# Antibody replacements against a DUF6968 domain-containing protein

The target is a DUF6968 domain-containing protein from Hyphomicrobiales.

Target sequence: MLIATRILHIITGASRLPCEVRIHAPEHAGRSWKCRYEIDWPDGARSSAGHGMDAVQALTLTLHRIASDLYASPYHQQGALMFDTPGSGYGFPAIGNLRHRLVGQDATDDGK

Starting antibody Fv, numbered sequentially along each chain: VH: EVQLQQSGPELVKPGASVKISCKASGYTFTNFNINWVKQSHGKSLEWIGDIFPLIDHLSYNQKFKARATLTVDKSSSTAYMELRSLTSEDSAVYYCVKIGVNQQQPGLIYVWGTGTTVTVSS VL: DIVMTQSPASLAVSLGQRATISCRASKSVSDEYFTDVHWYQQKPGQPPKLLIYLASYLNSGVPVRFSGSGSGTDFTLNIHPVEEEDVATYYCQHAFDGTATFGSGTKLEIK

Structure prediction before any mutation:
């Protein structure tokens, strides 16, 4: 079940291409929980999941994985990826080894 | 440091073709789109098209679509723009342009190539 | 096939006054997220420099005396107060729906 989406944008000169992030409801998977997500990159959609001991942890880890995937992408590295304005961040929480890479509002802890 | 070095000036006859190179350095070439822009002497700018090697994406200005071809050579980090069936109206400076977002503050970063002057002689 | 009609072709403004440059698109260049219009400054012998992106956002390093406005089809670049260093040619551009077109340019001079 789809529970949240976010449209990101990739600038290619004459075009601004959409890149949708989709998050699905956490699901019980045996003794653990799984939260699937998709990112519709222009060069091919990709799917993955966060795993946790309960639904909240699975969801939280999925949000962190999304942040990691966005910042590791060639689209971010080349500066073509944006959410609302270029350089303003993407609004997904990050942990640990990503903190020094964060830009704009992602570098602040105000995502309430 | 990002640089776009273009091939030198071209003097050509009407009806001929020209192929301009744009060699990129200082970044991962395949990860960025390259735009091509024409500027007639002291006059307006015309967008010719763009190419984004990572996703094999091409866009052309309809005015140039029948006569222009944008290509890349990923191994040499070089973009090419070929313009065919030249007329005197094609005499201009041609630029390649890398466009991206500023990772450190809001904004866009434009890196312009050195420019290639094409003169179509009568 | 979107045409950008820019006016005036030239403009003479006294130092410290306001310069207003207009650009009209033949079709809307907005979607539900952004308006894909950009403004550039070009001084002789130099490539164009981006001033305003997405109609109204001031690019990094551009003085706050530059501002852009508009949506749909009608767009405006304002320079206030005009300074000597603003002598240049100004261009609008749409970059919408897989095509891009520049306006014909406006030459700004100090009178």
């Amino acid at each position: 079940m789809l529970i949240a989406t976010r449209i990101l944008h990739i600038i290619t000169g004459a075009s601004r291409l959409p890149c949708e992030v989709r998050i699905h409801a956490p699901e019980h998977a045996g003794r653990s929980w799984k939260c699937r997500y998709e990112i519709d990159w222009p060069d091919g959609a990709r799917s993955s999941a966060g795993h946790g001991m309960d639904a909240v942890q699975a969801l939280t880890l999925t949000l962190h994985r999304i942040a990691s995937d966005l910042y590791a992408s060639p689209y971010h590295q080349q500066g073509a990826l944006m959410f609302d304005t270029p350089g303003s961040g993407y609004g997904f929480p990050a942990i640990g080894n990503l903190r020094h890479r964060l830009v704009g509002q992602d570098a602040t802890d105000d995502g309430k | 440091e990002v640089q776009l070095q273009q091939s030198g000036p071209e003097l050509v006859k009407p009806g001929a073709s020209v192929k301009i190179s744009c060699k990129a350095s200082g970044y991962t070439f395949t990860n960025f789109n390259i735009n091509w822009v024409k500027q007639s002497h002291g006059k307006s700018l015309e967008w010719i098209g763009d190419i984004f090697p990572l996703i094999d994406h091409l866009s052309y200005n309809q005015k140039f679509k029948a006569r222009a071809t944008l290509t890349v050579d990923k191994s040499s980090s070089t973009a090419y723009m070929e313009l065919r069936s030249l007329t005197s109206e094609d005499s201009a400076v041609y630029y390649c342009v890398k466009i991206g977002v500023n990772q450190q503050q809001p904004g866009l970063i434009y890196v312009w190539g050195t420019g290639t002057t094409v003169t179509v002689s009568s | 096939d979107i045409v950008m009609t820019q006016s005036p072709a030239s403009l003479a403004v006294s130092l410290g006054q306001r310069a207003t440059i207009s650009c009209r698109a033949s079709k809307s260049v907005s979607d539900e997220y952004f308006t894909d219009v950009h403004w550039y400054q070009q001084k002789p012998g130099q490539p164009p420099k981006l001033l305003i992106y997405l109609a109204s956002y001031l690019n990094s390093g551009v003085p706050v005396r530059f501002s852009g406005s508009g949506s749909g089809t009608d767009f405006t670049l304002n320079i206030h107060p005009v300074e000597e260093e603003d002598v240049a040619t100004y261009y609008c551009q749409h970059a919408f729906d897989g095509t891009a077109t520049f306006g014909s340019g406006t030459k700004l001079e100090i009178k």

Every structure here is a prediction, and every outcome comes from scoring the modelled interface rather than from an experiment.

## The light-chain tyrosines and the Pro86 loop

The first variant is light Y33F + Y53D. Light Tyr33, in CDR-L1, lies against the target's strand residues Ile7 and His9, while light Tyr53, in the framework, rests on Pro86 in a target loop. The pair scores far below the starting design, which remains the reference. No reliable binding pose emerges. Phenylalanine removes only a hydroxyl, whereas aspartate puts a charge where a ring met proline. That makes Y53D the likelier culprit, although this variant cannot separate the two.

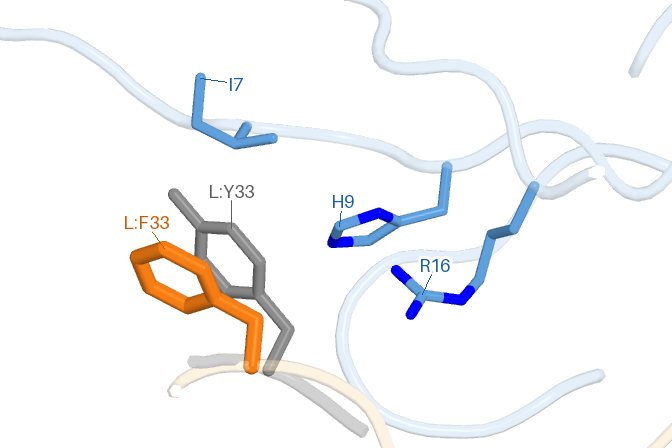
Light Y33F laid onto the earlier design's pose near target Ile7, His9 and Arg16, with the old side chain gray, the new one orange and target residues blue. Only one of the repeated predictions is pictured each time, with dashes for its possible hydrogen bonds; the text goes by what most predictions agree on, which may be fewer bonds.

Heavy G107N adds a side chain in CDR-H3, where the glycine makes a backbone hydrogen bond with the target's Pro86. It scores below the reference. The bond disappears and the asparagine only grazes the proline, perhaps because this close approach needs glycine's small size or backbone freedom.

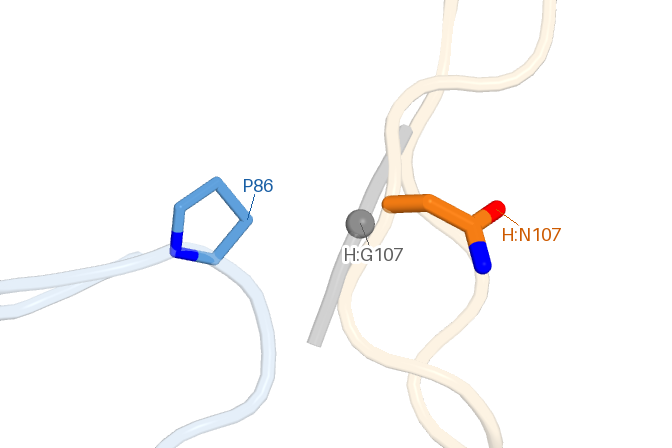
Heavy G107N beside target Pro86.

Light Y53H replaces the tyrosine on target Pro86, this time with no other change. The variant falls far below the reference. Again the complex cannot be placed with confidence. Proline stacks well against an electron-rich aromatic face, and the smaller, more polar histidine may be a poor substitute. The same loss could explain the result with aspartate.

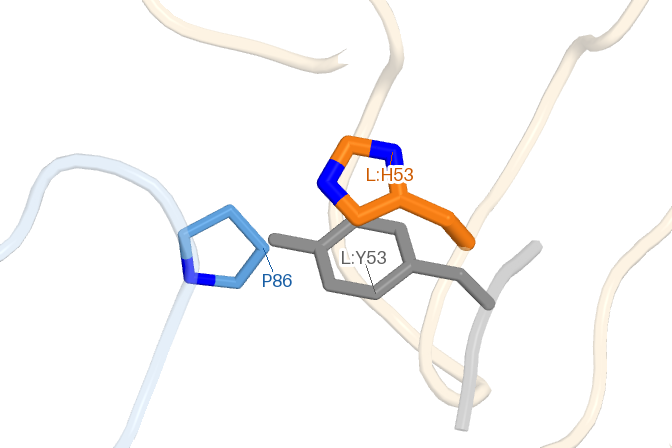
Light Y53H at target Pro86.

Heavy G107A gives the glycine bonded to target Pro86 just a methyl group. It scores below the reference. Like asparagine, alanine loses the hydrogen bond and hardly reaches the proline. Since both a polar and a minimal nonpolar side chain cost something, crowding or restricted backbone geometry is the likely problem.

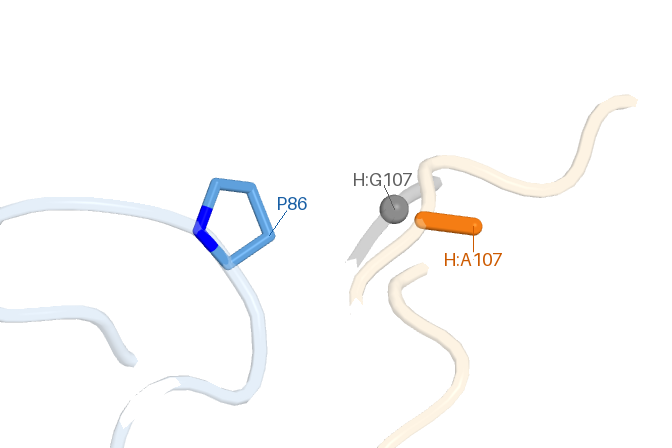
Heavy G107A next to target Pro86.

## The interface margins and CDR-H2

Heavy Y110R replaces a CDR-H3 tyrosine that has no consistent contact with the target. This variant scores above the reference and takes its place. The arginine makes no lasting contact either, but heavy Ile99 now meets the target's Thr12. A shift in the loop could be responsible, though the contacts do not establish a cause.

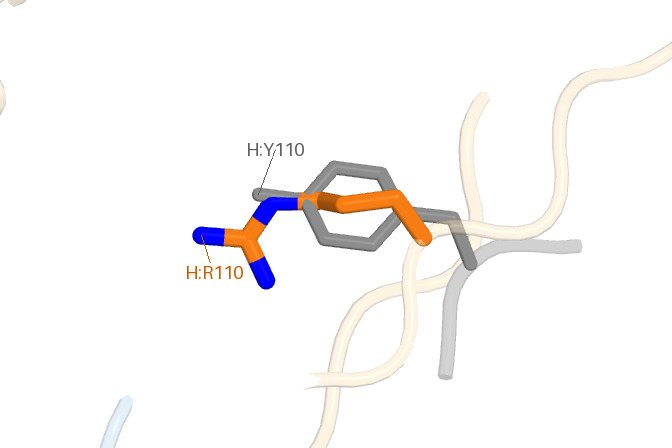
Heavy Y110R, with no target residue close enough to draw.

Heavy P53D + H57R changes CDR-H2, where Pro53 stays clear of the target and His57 touches its Thr12. Scoring above the reference, the pair is carried forward with Y110R. Heavy Asp53 also stays clear, while heavy Arg57 hydrogen-bonds to target Ser15 and lies along Leu17. Arginine suits this strand, having a polar tip for the serine and an aliphatic stem for the leucine, but the gain cannot be assigned to it alone.

Nearby, heavy Asp50 gains contact with target Gly13, heavy Val101 with Ala80 and light Ala95 with Ala14. Heavy Asn33 lets go of target Thr12, and heavy Gly107 loses its bond to Pro86, so that bond is evidently dispensable in this setting.

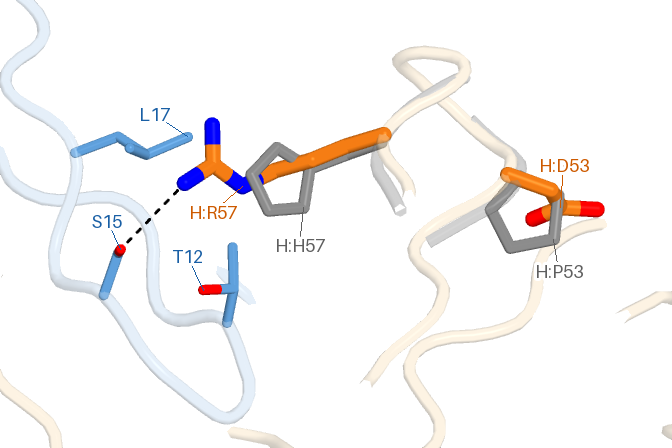
Heavy H57R and P53D with target Thr12, Ser15 and Leu17.

Next is light T35S + N59Q, in CDR-L1 and CDR-L2 respectively, at positions without stable target contacts. The result is above the reference, and both replacements are kept. Neither new side chain engages the target, and the differences appear in the heavy chain. There Asn35 meets target Gly13, Phe52 reaches Ile10, Asp50 moves its hydrogen bond from the backbone of Ala14 to that of Gly13, and Ile99 loses Ile11. The antibody may seat a little differently, but how either replacement would cause this is unclear.

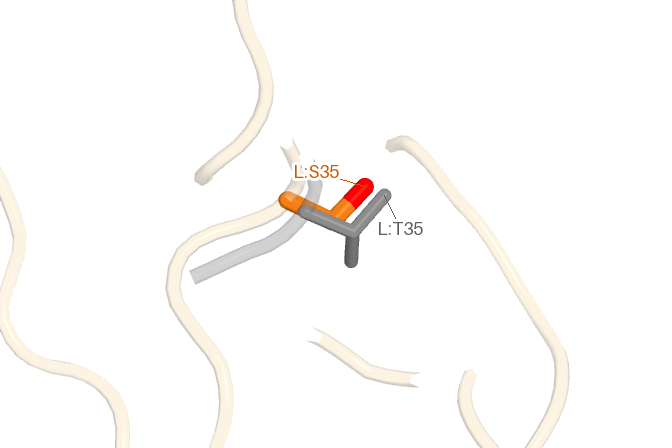
Light T35S, with no target residue near enough to show.

## Side chains around Met82 and Ala14

Heavy V101S + L108I alters CDR-H3. Val101 nestles among the target's Ile11, Gly79, Ala80, Met82 and Pro86 and shares a backbone hydrogen bond with Gly79, while Leu108 leans on Pro86. The variant scores far below the reference. The prediction settles on no dependable pose. A small polar serine would leave this largely nonpolar pocket underfilled, though isoleucine's different branching may also disturb the fit against the proline.

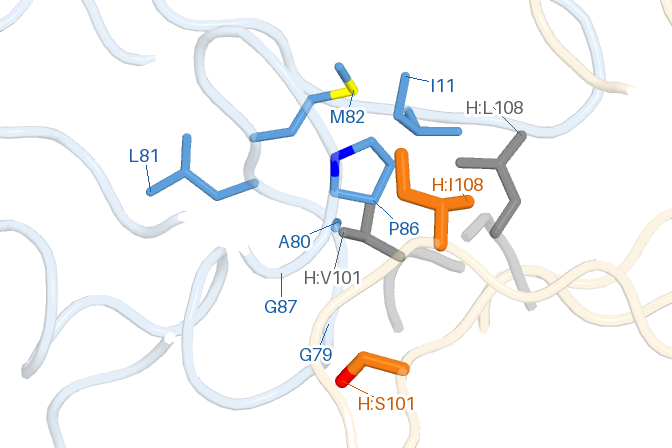
Heavy V101S and L108I laid onto the earlier design's pose, among target residues including Ile11, Gly79, Met82 and Pro86.

Heavy R57V + light F34L involves both chains. The arginine contacts target Ser15 and Leu17, and the CDR-L1 phenylalanine spans target His9, Arg16, Met82 and Asp84. Together the replacements score below the reference. The valine no longer holds on to the target, and the leucine retains only Arg16. Heavy Phe52 also loses target Ile10, Thr12 and Tyr75, although light Leu54 picks up Pro86. Both new side chains probably lack the necessary reach, and their shares of the loss cannot be separated.

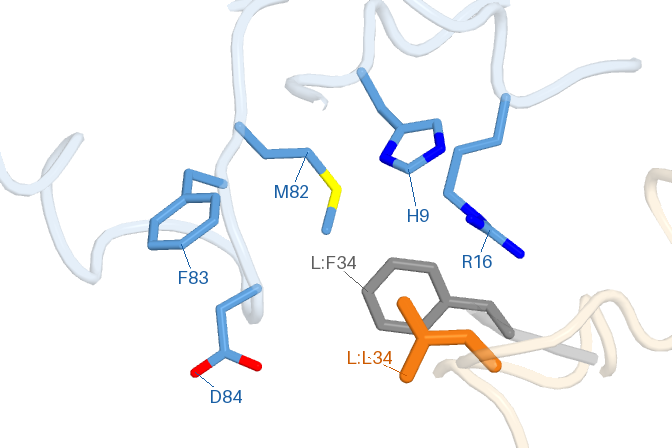
Light F34L with target His9, Arg16, Met82, Phe83 and Asp84.

Light F96Y adds a hydroxyl to a CDR-L3 ring that only brushes the target's Ala14. It scores about level with the reference and is not kept. The tyrosine forms a backbone-to-backbone hydrogen bond with Ala14. That bond does not use the added hydroxyl, which fits the two rings being roughly interchangeable here.

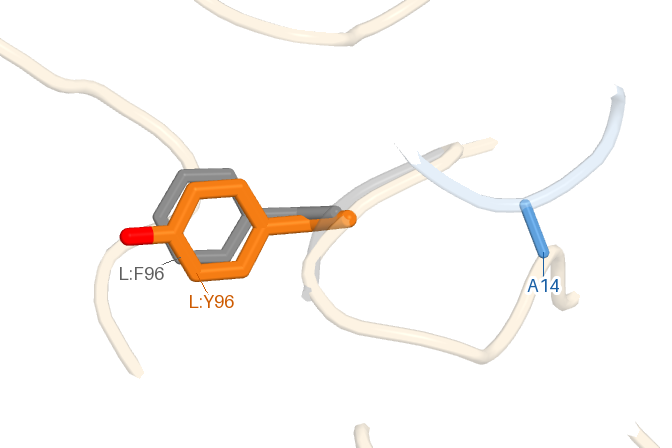
Light F96Y near target Ala14.

Light F34R + F96I replaces both the ring spanning target His9, Arg16, Met82 and Asp84 and the ring skimming Ala14. This combination lands far below the reference. Its pose is too uncertain to read contacts from. An arginine at light 34 might pair with target Asp84, but it would also bring positive charge beside Arg16 and remove a broad aromatic surface. Loss of that surface would fit the leucine variant too, although neither isolates the position.

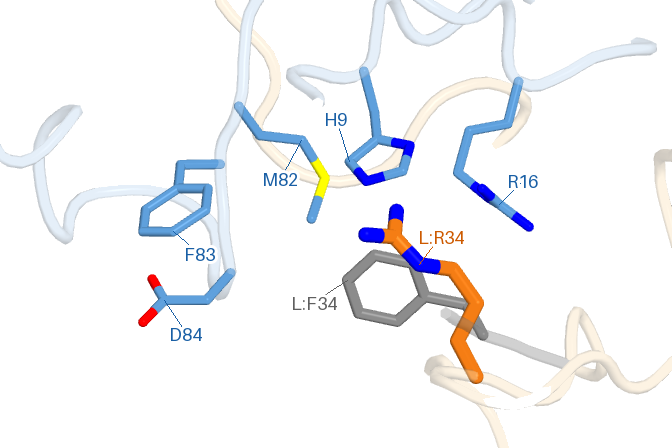
Light F34R laid onto the earlier design's pose, with target His9, Arg16, Met82, Phe83 and Asp84.

## The helix, Arg16 and the Gly79 loop

Heavy L54I swaps isomers in CDR-H2, where the leucine sits against the target's helical Pro74 and Tyr75. The score is essentially unchanged, and the reference stays. Isoleucine keeps those contacts and adds target Gln78, to which the backbone of heavy Asn31 now hydrogen-bonds. This patch seems to accept either branched hydrophobic shape, and the extra contacts bring no evident benefit.

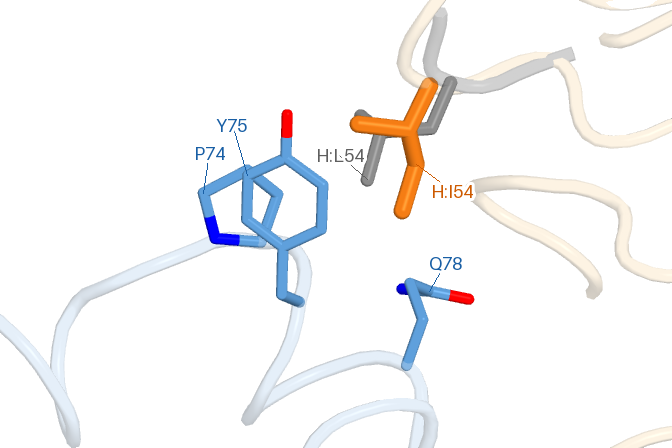
Heavy L54I against target Pro74, Tyr75 and Gln78.

Heavy G100T + light D36W enlarges a CDR-H3 glycine that just skirts target Gly79 and a CDR-L1 aspartate that forms a salt bridge with target Arg16. The variant scores far below the reference. The threonine only brushes target Gln78 and Gly79, while the tryptophan spreads over His9, Ile11, Arg16 and Met82 but cannot make the salt bridge.

The heavy chain's contacts shift too. Asp50 moves its hydrogen bond from target Gly13 back to Ala14, Trp47 loses Ala14 as Asn35 gains it, and Arg57 loses its bond to Ser15. Lost charge pairing and added bulk are both plausible causes, and either replacement could contribute.

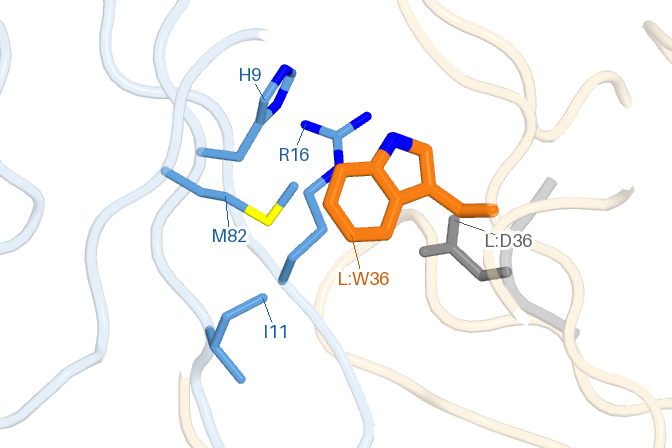
Light D36W among target His9, Ile11, Arg16 and Met82.

Heavy V101Q changes only the valine in the pocket formed by target Ile11, Gly79, Ala80, Met82 and Pro86. It comes in below the reference. Glutamine preserves the backbone bond to Gly79 and adds hydrogen bonds to the backbone of target Leu81 and Gly87, but gives up Ile11 and Ala80. Heavy Phe52 also loses target Ile10, and heavy Gln103 loses Gly79. Taken with the serine variant, this suggests that compact nonpolar filling is worth more here than extra polar bonds.

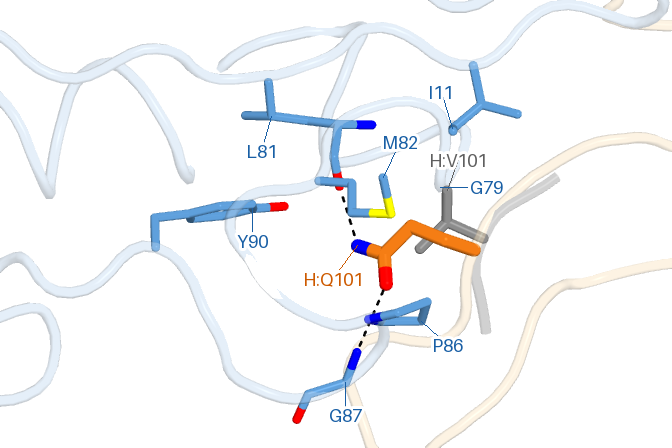
Heavy V101Q with target residues including Ile11, Gly79, Leu81, Met82, Pro86 and Gly87.

## The complex as a whole

The best design carries heavy P53D + H57R + Y110R and light T35S + N59Q. It scores far above the start, and its interface is confidently predicted. Of these replacements, only heavy Arg57 makes steady contact with the target.

Final sequence: VH: EVQLQQSGPELVKPGASVKISCKASGYTFTNFNINWVKQSHGKSLEWIGDIFDLIDRLSYNQKFKARATLTVDKSSSTAYMELRSLTSEDSAVYYCVKIGVNQQQPGLIRVWGTGTTVTVSS VL: DIVMTQSPASLAVSLGQRATISCRASKSVSDEYFSDVHWYQQKPGQPPKLLIYLASYLQSGVPVRFSGSGSGTDFTLNIHPVEEEDVATYYCQHAFDGTATFGSGTKLEIK

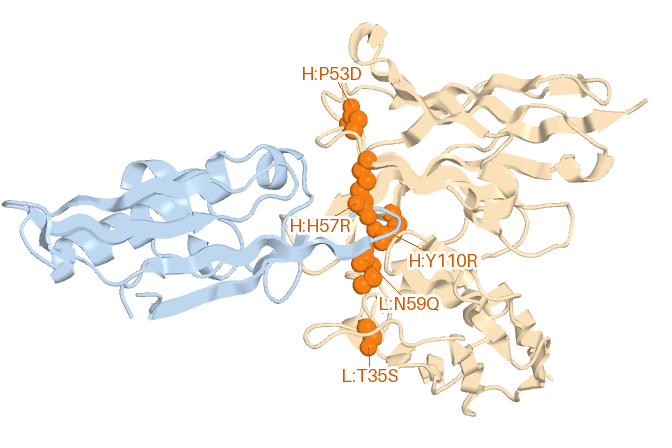
The whole final complex, with the target pale blue, the binder pale orange and side chains that differ from the start as orange spheres.

## What the target wants

On the target's Met82 and Pro86 loop, the predictions favor a compact hydrophobic side chain at heavy 101, tyrosine at light 53 and glycine at heavy 107. Along its strands, they favor an aromatic ring at light 34, aspartates at light 31 and 36 to pair with Arg16, and a long hydrogen-bond donor at heavy 57 for Ser15 and Leu17. Support for these strand preferences comes from combined replacements or modelled contacts alone.

Heavy Asn33, Asn35 and Asp50 and the CDR-L3 backbone hydrogen-bond to the target's main chain from Ile11 to Ala14. Heavy Phe52, Leu54 and Ile55 cover the helix around Tyr75. Isoleucine serves about as well at heavy 54, as does tyrosine at light 96.

The predictions argue against polar residues at heavy 101, smaller polar ones at light 53, added bulk at heavy 107, and trading the light Asp36 salt bridge for a large ring. Positions just outside the contact surface are worth exploring, but extra contacts alone do not ensure better predicted binding.